# Mutating a Minibinder Against a Lysobacter MmcQ/YjbR Protein

The target was an MmcQ/YjbR family DNA-binding protein from Lysobacter.

Target sequence: MSEHASVPREILARLNAICLGLPEVHEESAWTGVRWMIGKKNFAHAVMIDRGWPPAYAQAAGRDGPLPVLTFRLPLARVAAPKFARAPFFKPPWFADIVGVAIDAHSDWDELADLIVESYCVLAPKKLVALLDRPRA

Starting binder sequence: EEEEEDEEEEDEFELAGLGRPSSQLAWAVEKIQRIIRENAHDPEAVRRRIRRTIRLLLRAIIRYLLSQ

This is the structural model for those sequences.
Amino acid sequence: MSEHASVPREILARLNAICLGLPEVHEESAWTGVRWMIGKKNFAHAVMIDRGWPPAYAQAAGRDGPLPVLTFRLPLARVAAPKFARAPFFKPPWFADIVGVAIDAHSDWDELADLIVESYCVLAPKKLVALLDRPRA
Amino acid sequence: EEEEEDEEEEDEFELAGLGRPSSQLAWAVEKIQRIIRENAHDPEAVRRRIRRTIRLLLRAIIRYLLSQ
């Protein structure tokens, strides 16, 4: 189980700060890393690709690692946007609405936070979504 | 129920990411052990949840085989 590297602590701390700031979110360990949940729904999942494992993630990202990645959900119209067809994004092929992004020193954390919140809004109850104020004023 | 449908979708995400049958089988064994432990007082829930887990595992294995 722990034969492969884990997502770096500093990256998890940044993701925790974003995700746990949203209403009724909890963190959960998964077989393939760490995920953030609203109820039973996973809106963000951090995975460490290492030595080609997990194989499906390595293949989708086109890299064997070590490479931390984040996956999240988007409406299909958003998934089709050209930005998600190129680095640092990649498209896992096993679900239509999932998008992945490689995380490194050049990552745009403001953009990542916006994408995570958008994923949350796709999955969360409408009442909780209504509590959010996300204008970039 | 909606909670079980959400759990099924999450299980499908996990299985897809594991990517190959050996990892997927190991995951399913652990999942079934947890189902039995957490639902020991409700035999119908145990049977229902195990069947769902097996169905999801088979679907994942078939997807893998078709992608070879």
């Amino acid at each position: 189980m722990s034969e492969h590297a884990s997502v770096p602590r500093e990256i998890l701390a940044r993701l925790n700060a974003i995700c746990l700031g949203l209403p009724e979110v909890h963190e959960e360990s998964a077989w393939t890393g760490v995920r953030w949940m609203i109820g039973k729904k996973n809106f963000a999942h951090a995975v460490m690709i290492d030595r080609g494992w997990p194989p499906a993630y390595a293949q989708a990202a086109g890299r064997d690692g070590p490479l931390p990645v984040l996956t999240f959900r988007l409406p299909l119209a958003r998934v089709a946007a050209p930005k998600f067809a190129r680095a640092p994004f990649f498209k896992p092929p096993w679900f239509a609405d999932i998008v992945g992004v490689a995380i490194d020193a050049h990552s745009d954390w403001d953009e990542l936070a916006d994408l995570i919140v958008e994923s949350y809004c796709v999955l969360a109850p409408k009442k909780l979504v209504a509590l959010l104020d996300r204008p970039r004023a | 129920e909606e909670e079980e449908e959400d759990e099924e979708e999450e299980d499908e995400f996990e299985l897809a990411g594991l990517g190959r049958p050996s990892s997927q089988l190991a995951w399913a064994v652990e999942k079934i052990q947890r189902i039995i432990r957490e639902n020991a007082h409700d035999p119908e829930a145990v049977r229902r949840r195990i069947r769902r887990t097996i169905r999801l595992l088979l679907r994942a294995i078939i997807r893998y085989l078709l992608s070879q």

Every structure and binding effect described here was predicted by computation, not measured.

## 1. Glu30Val

The binder was changed by Glu30Val, in its second helix, with no net effect on predicted binding. Neither the starting design nor this variant could be placed reliably on the target, so no contacts explained the result. The starting design remained the reference, the best design so far and the basis for the next variant.

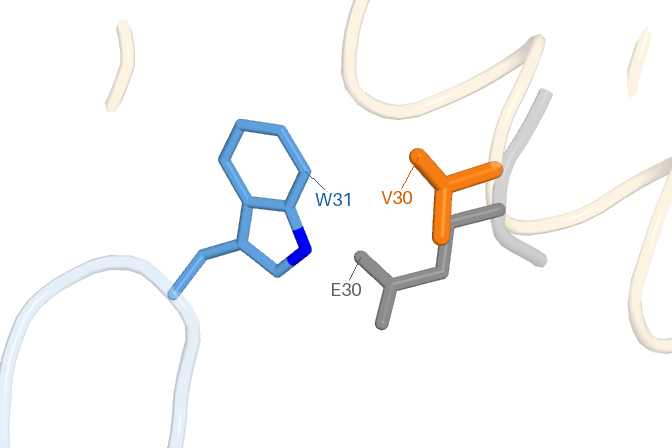
Glu30Val beside target Trp31, with the old side chain in gray, the new one in orange and the target residue in blue. Dashes in these pictures mark polar contacts in a single prediction; the text goes by what most predictions agree on, which may be fewer bonds.

## 2. Gly17Lys

With Gly17Lys, the binder was expected to bind the target worse. The mutation put a long, positively charged side chain into the first helix where there had been none. The binding mode was uncertain both before and after, leaving the cause unclear, and Gly17 was kept.

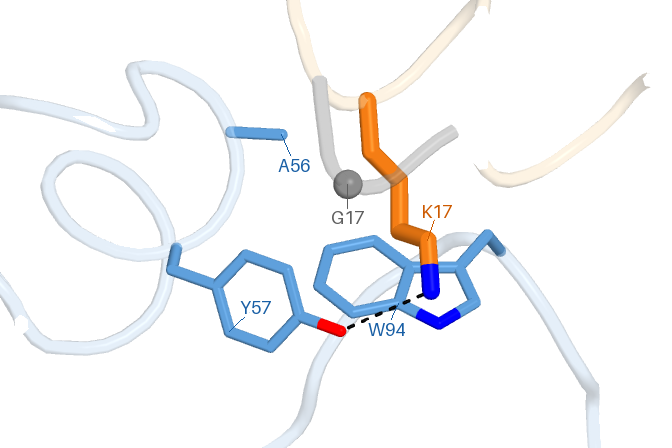
Gly17Lys with target Ala56, Tyr57 and Trp94.

## 3. Phe13Asp

Our model estimated that Phe13Asp, in the first helix, greatly boosted binding. A well-defined complex appeared for the first time, with binder Asp13 hydrogen bonding to target Asn42 and Trp94 and resting against target Phe95.

Phenylalanine might seem the natural partner for an aromatic patch, but tryptophan and asparagine both carry NH donors that a carboxylate can satisfy. Such directional bonds probably helped fix the binder's orientation. This variant became the reference.

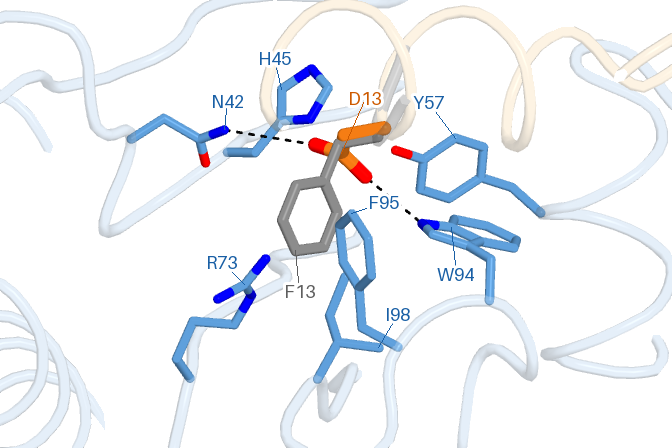
Phe13Asp among target residues including Asn42, His45, Trp94 and Phe95.

## 4. Gly17Gln

For predicted binding to the target, Gly17Gln was very harmful. In the reference, the backbone of binder Gly17 had hydrogen bonded to the backbone of target Ala56, whereas the variant had no dependable placement. Two backbones that close leave little room, so glutamine probably obstructed the approach, as lysine may have done earlier. The mutation was discarded.

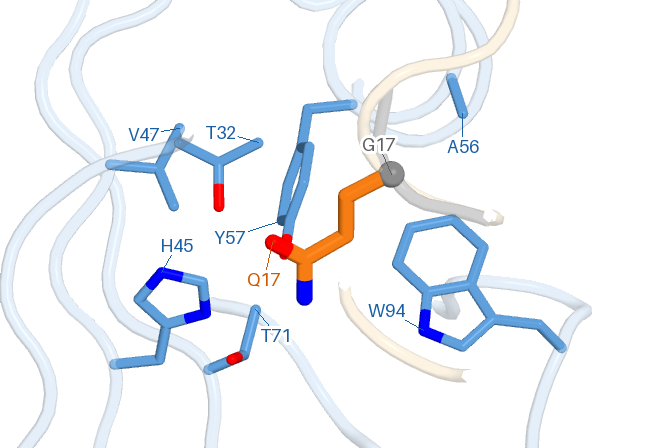
Gly17Gln superimposed on the reference pose, near target Thr32, Ala56, Tyr57 and Trp94.

## 5. Asp13Phe/Ala16Glu

Next to the reference, the Asp13Phe/Ala16Glu variant was predicted to bind far worse. It removed the hydrogen-bonding carboxylate of binder Asp13 and replaced Ala16, which had lain against target Trp94, with a larger, charged residue. The complex again became ill defined. Restoring phenylalanine could have been enough to cause this, given the starting design's behavior, but the effect of Ala16Glu was not isolated. Neither mutation was kept.

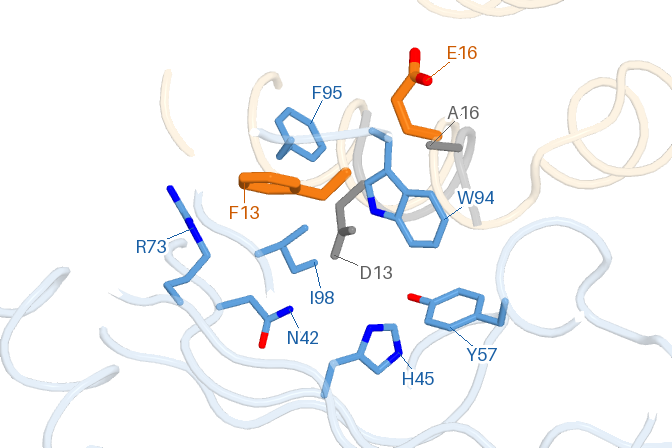
Asp13Phe/Ala16Glu with target residues including Asn42, Trp94 and Phe95.

## 6. Gly19His

The binder was changed by Gly19His, and a severe impairment of predicted binding followed. Gly19, in the loop between the binder's helices, had only grazed target Ala56, yet with histidine no convincing binding mode remained. So slight a contact hardly explained the loss. Glycine may have permitted a turn that other residues adopt poorly, or the ring may have lacked room. The reference was unchanged.

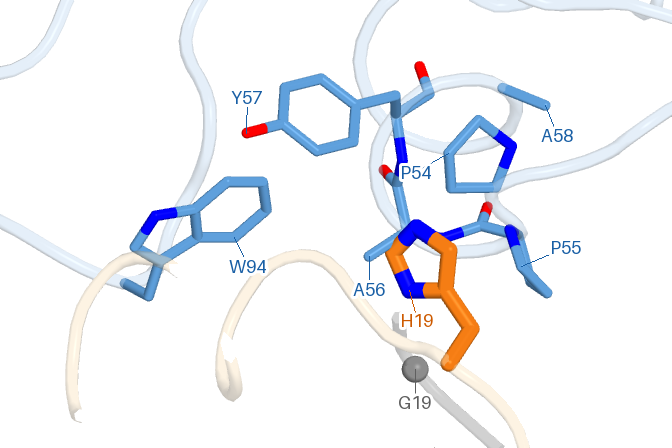
Gly19His superimposed on the reference pose, beside target Pro54 through Ala58 and Trp94.

## 7. Leu18Met/Ala26Gly

With Leu18Met/Ala26Gly, the binder was expected to bind much worse. Leu18, in its first helix, had contacted target Trp31 and Thr32, while Ala26, in its second, had also met Trp31. The variant could not be positioned with confidence.

Methionine is more flexible than leucine, and glycine both removes a methyl group and tends to destabilize helices. Either might have loosened the fit around the target's tryptophan, and both were dropped.

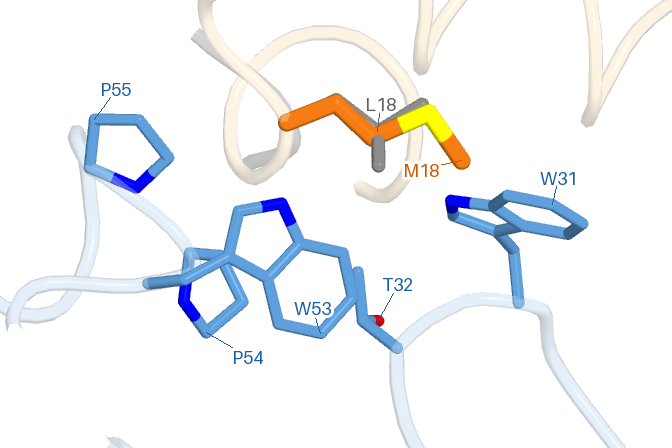
Leu18Met with target Trp31, Thr32, Trp53, Pro54 and Pro55.

## 8. Glu3Asp/Ser23Asp

Our model estimated that Glu3Asp/Ser23Asp boosted binding. Early in the binder's first helix, Glu3 had only brushed target Lys40, whereas Asp3 settled against it. In the second helix, Ser23 had made marginal contact with target Trp31 and Trp53, whereas Asp23 hydrogen bonded to Trp53.

An acid suits both a positively charged lysine and an indole NH, so either mutation could have contributed. Both were carried into the new reference.

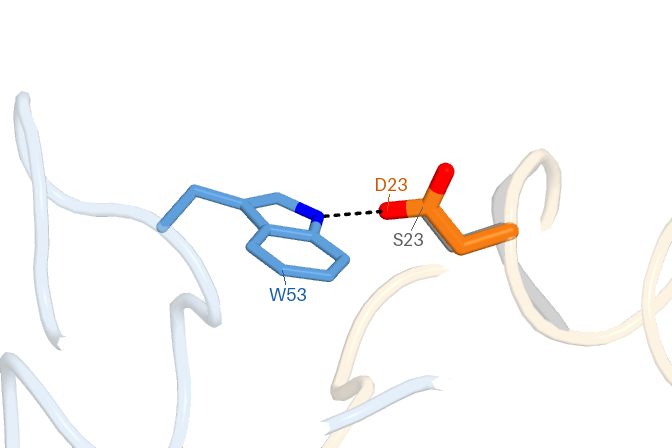
Ser23Asp beside target Trp53.

## 9. Asp13Ser/Glu30Arg

For computed binding, Asp13Ser/Glu30Arg was highly detrimental. Binder Ser13 still touched target Phe95 but lacked aspartate's hydrogen bond to Trp94. Likewise, binder Arg30 still lay against target Trp31 but lacked glutamate's hydrogen bond to it. Binder Asp3 also lost contact with target Lys40.

Serine has a shorter reach than aspartate, and arginine's side chain is a donor rather than an acceptor. These differences plausibly explained the missing bonds, although the damage could not be apportioned. The variant was rejected.

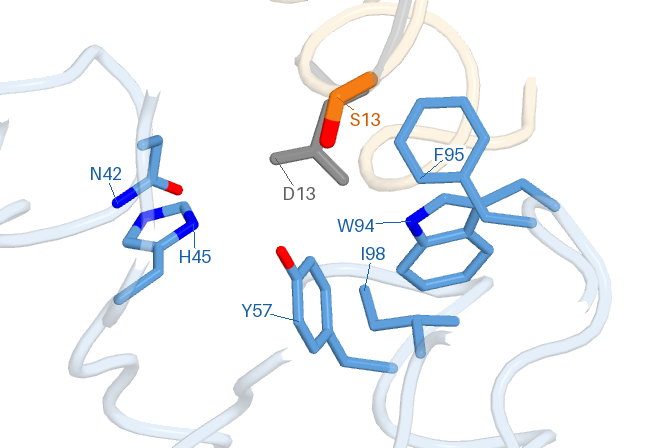
Asp13Ser among target residues including Asn42, His45, Trp94 and Phe95.

## 10. Glu10Asn

Compared with the reference, the Glu10Asn variant was predicted to bind better. Glu10, in the binder's first helix, had formed a salt bridge with target Arg35, contacted Met37 and Asn42, and hydrogen bonded to the Asn42 backbone. Asn10 instead used its own backbone to bond to target Arg35, and also bonded to the backbone of target Lys40.

Elsewhere, binder Asp6 gained a salt bridge with target Lys41, and binder Asp13 gained one with target Arg35 plus a hydrogen bond to His45. The shorter, neutral residue apparently let this very acidic helix seat its other charges better. This variant became the reference.

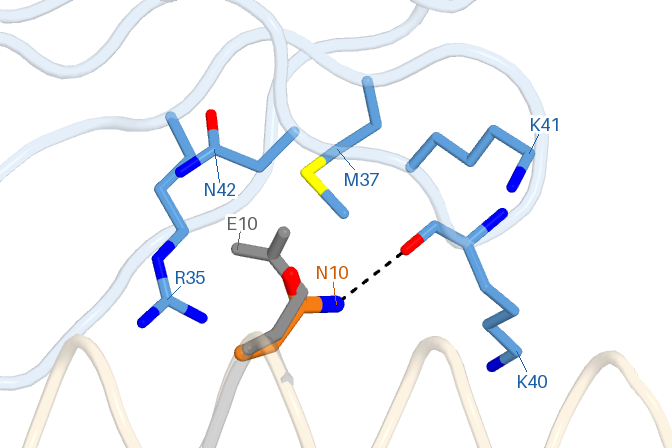
Glu10Asn with target Arg35, Met37, Lys40, Lys41 and Asn42.

## 11. Ala16Val/Gly17Ser

The binder was changed by Ala16Val/Gly17Ser, and predicted binding fell sharply. Val16 contacted target Trp94 as alanine had. Gly17 had skimmed target Pro54 through Tyr57 and Trp94, whereas Ser17 pressed against Thr32 and Tyr57. Binder Asp13 lost its bonds to target Arg35 and Trp94, and binder Glu14 lost its packing against target Thr32.

Added bulk at one or both positions probably shifted the first helix. Ala16 and Gly17 were retained.

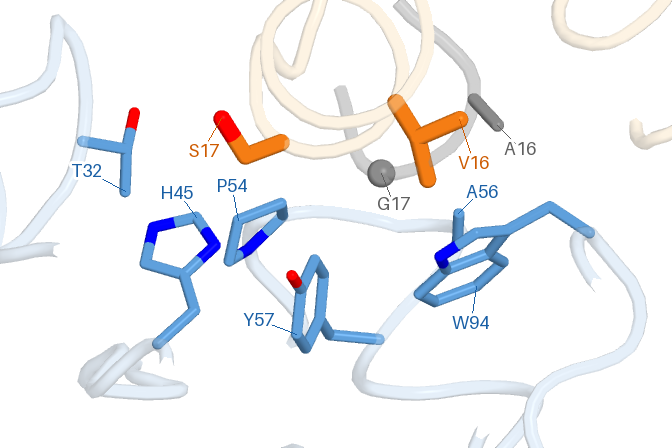
Ala16Val/Gly17Ser with target residues including Thr32, Tyr57 and Trp94.

## 12. Glu30His

With Glu30His, the binder was expected to bind about equally well. Histidine preserved the packing against target Trp31 but not the hydrogen bond. Binder Asn10 exchanged its bond to target Arg35 for simple contact, Asp13 lost its salt bridge, and Glu14 lost its packing against target Thr32. Binder Leu18, however, gained contacts with target Trp31 and Trp53, which may have compensated. The reference kept Glu30.

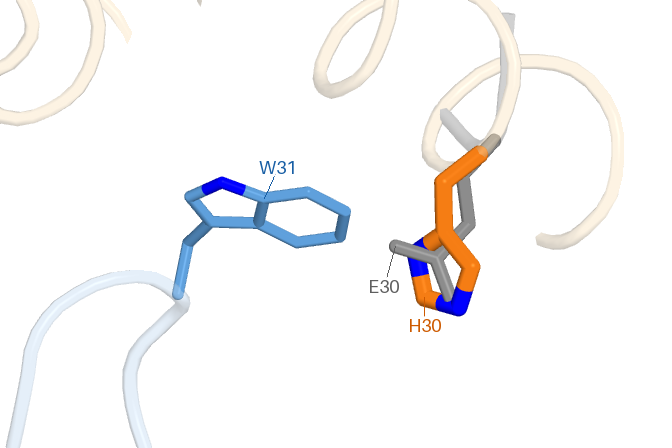
Glu30His beside target Trp31.

## 13. Arg20Lys

Our model estimated that Arg20Lys left binding essentially unchanged. In the binder's loop, Arg20 had leaned on target Pro55, which lysine scarcely reached, although it preserved the positive charge. The bonds from binder Asn10 and Asp13 to target Arg35 again disappeared without evident cost, suggesting that they were dispensable. Arg20 stayed in the reference.

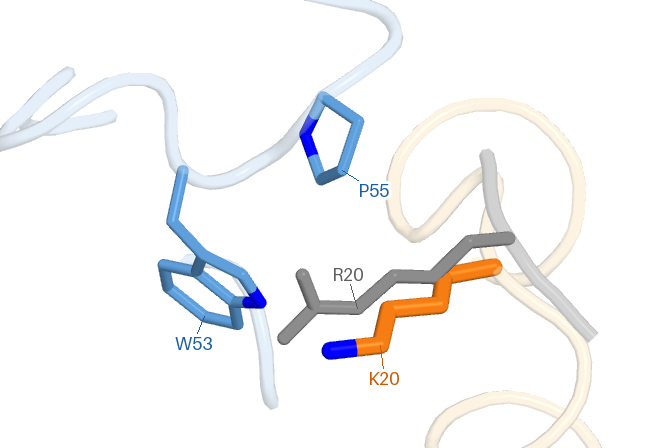
Arg20Lys with target Trp53 and Pro55.

## 14. Asp13Tyr/Glu30Asp

For predicted binding, Asp13Tyr/Glu30Asp was harmful. Binder Tyr13 lay against target His45, Phe95 and Ile98 and hydrogen bonded to Thr71, but gave up aspartate's bonds to Arg35, His45 and Trp94. The shorter Asp30 touched target Trp31 without bonding to it. Binder Leu18 gained packing against target Trp31 and Trp53, as did binder Asp23 against Trp53, while the Asn10 bond to target Arg35 and the Glu14 packing against target Thr32 were lost.

The extra packing apparently did not repay the polar losses. Since Glu30His had shed the Trp31 bond harmlessly, position 13 was the likelier cause, though this was not isolated. Neither mutation was adopted.

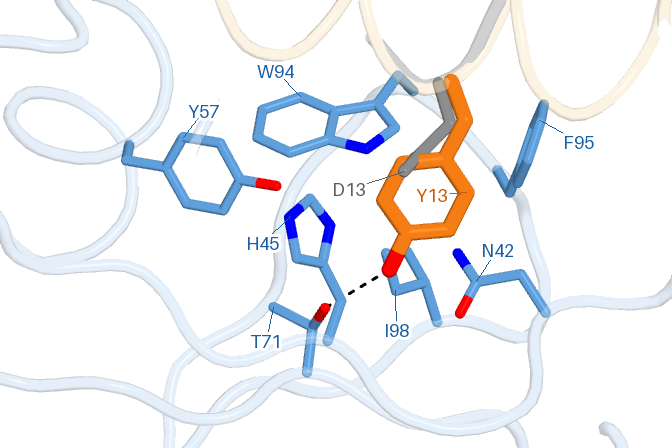
Asp13Tyr among target residues including His45, Thr71, Trp94, Phe95 and Ile98.

## 15. Trp27Ile

Next to the reference, the Trp27Ile variant bound far worse in the model. Trp27, in the binder's second helix, had rested against target Trp31, and with isoleucine no reliable complex emerged. A compact, branched side chain probably could not replace the broad aromatic surface of an indole, despite being hydrophobic. Trp27 was kept.

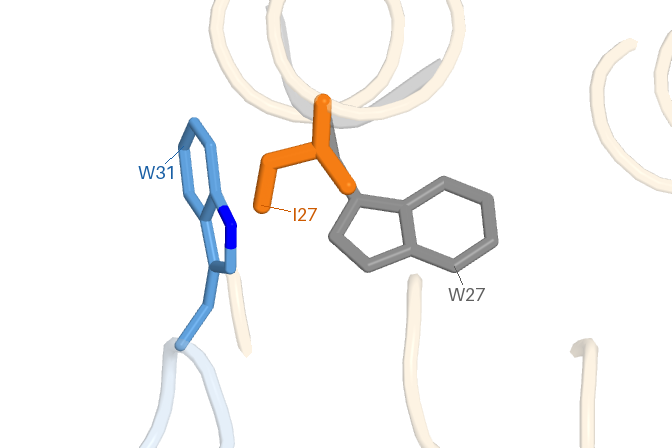
Trp27Ile superimposed on the reference pose, beside target Trp31.

## 16. Leu18Asn

The binder was changed by Leu18Asn, and the predicted consequence was a large loss of binding. Leucine had packed against target Thr32, whereas asparagine hydrogen bonded to target Trp31. Binder Glu14 lost its bond to the target's Thr32 backbone, and binder Asn10 and Asp13 lost theirs to target Arg35.

Because the Arg35 losses had been tolerated before, the disturbance around Thr32 seemed the better explanation. A new hydrogen bond need not repay the cost of moving a polar group out of water. The mutation was discarded.

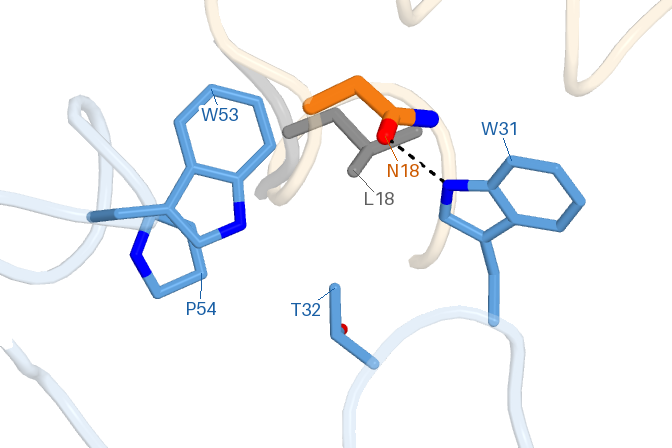
Leu18Asn with target Trp31, Thr32, Trp53 and Pro54.

## What the target wants from a binder

The best design was variant 10, which carried Glu3Asp/Glu10Asn/Phe13Asp/Ser23Asp. It had a confidently modelled interface and was predicted to bind far better than the starting design.

Final binder sequence: EEDEEDEEENDEDELAGLGRPSDQLAWAVEKIQRIIRENAHDPEAVRRRIRRTIRLLLRAIIRYLLSQ

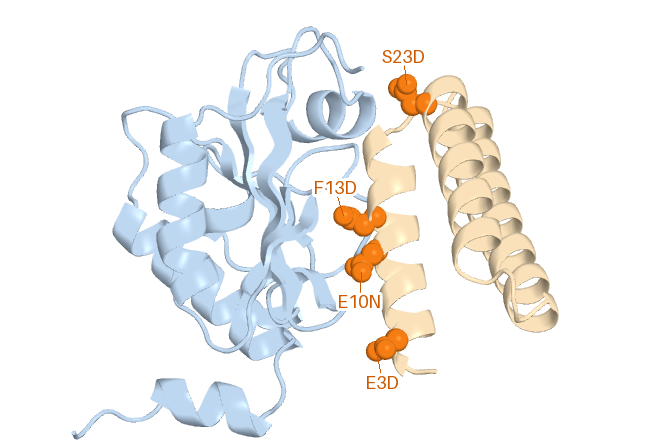
The final complex, with the target in pale blue, the binder in pale orange and the Glu3Asp/Glu10Asn/Phe13Asp/Ser23Asp side chains as orange spheres.

The predictions most clearly favored aspartate at binder position 13, where it accepted hydrogen bonds from target His45 and Trp94 and lay against Phe95. Along the same helix, the acids Asp3, Asp6 and Glu9 met target Lys40, Lys41 and Arg73, respectively, although neutral asparagine was preferred to glutamate at position 10.

Around target Trp31 and Thr32, the predictions favored aromatic Trp27 and hydrophobic Leu18 on the binder, accompanied by small Ala26 and hydrogen-bonding Glu14. Binder Asp23, favored together with Asp3, supplied an acceptor for target Trp53. Position 30 tolerated histidine, and position 20 tolerated lysine.

The predictions argued against replacing binder Gly17 or Gly19, putting phenylalanine at position 13, making position 18 polar, or trading Trp27 for a smaller aliphatic residue. Overall, they favored a binder that approached closely through its glycines and offered the target's tryptophans both nonpolar surfaces and hydrogen-bond acceptors.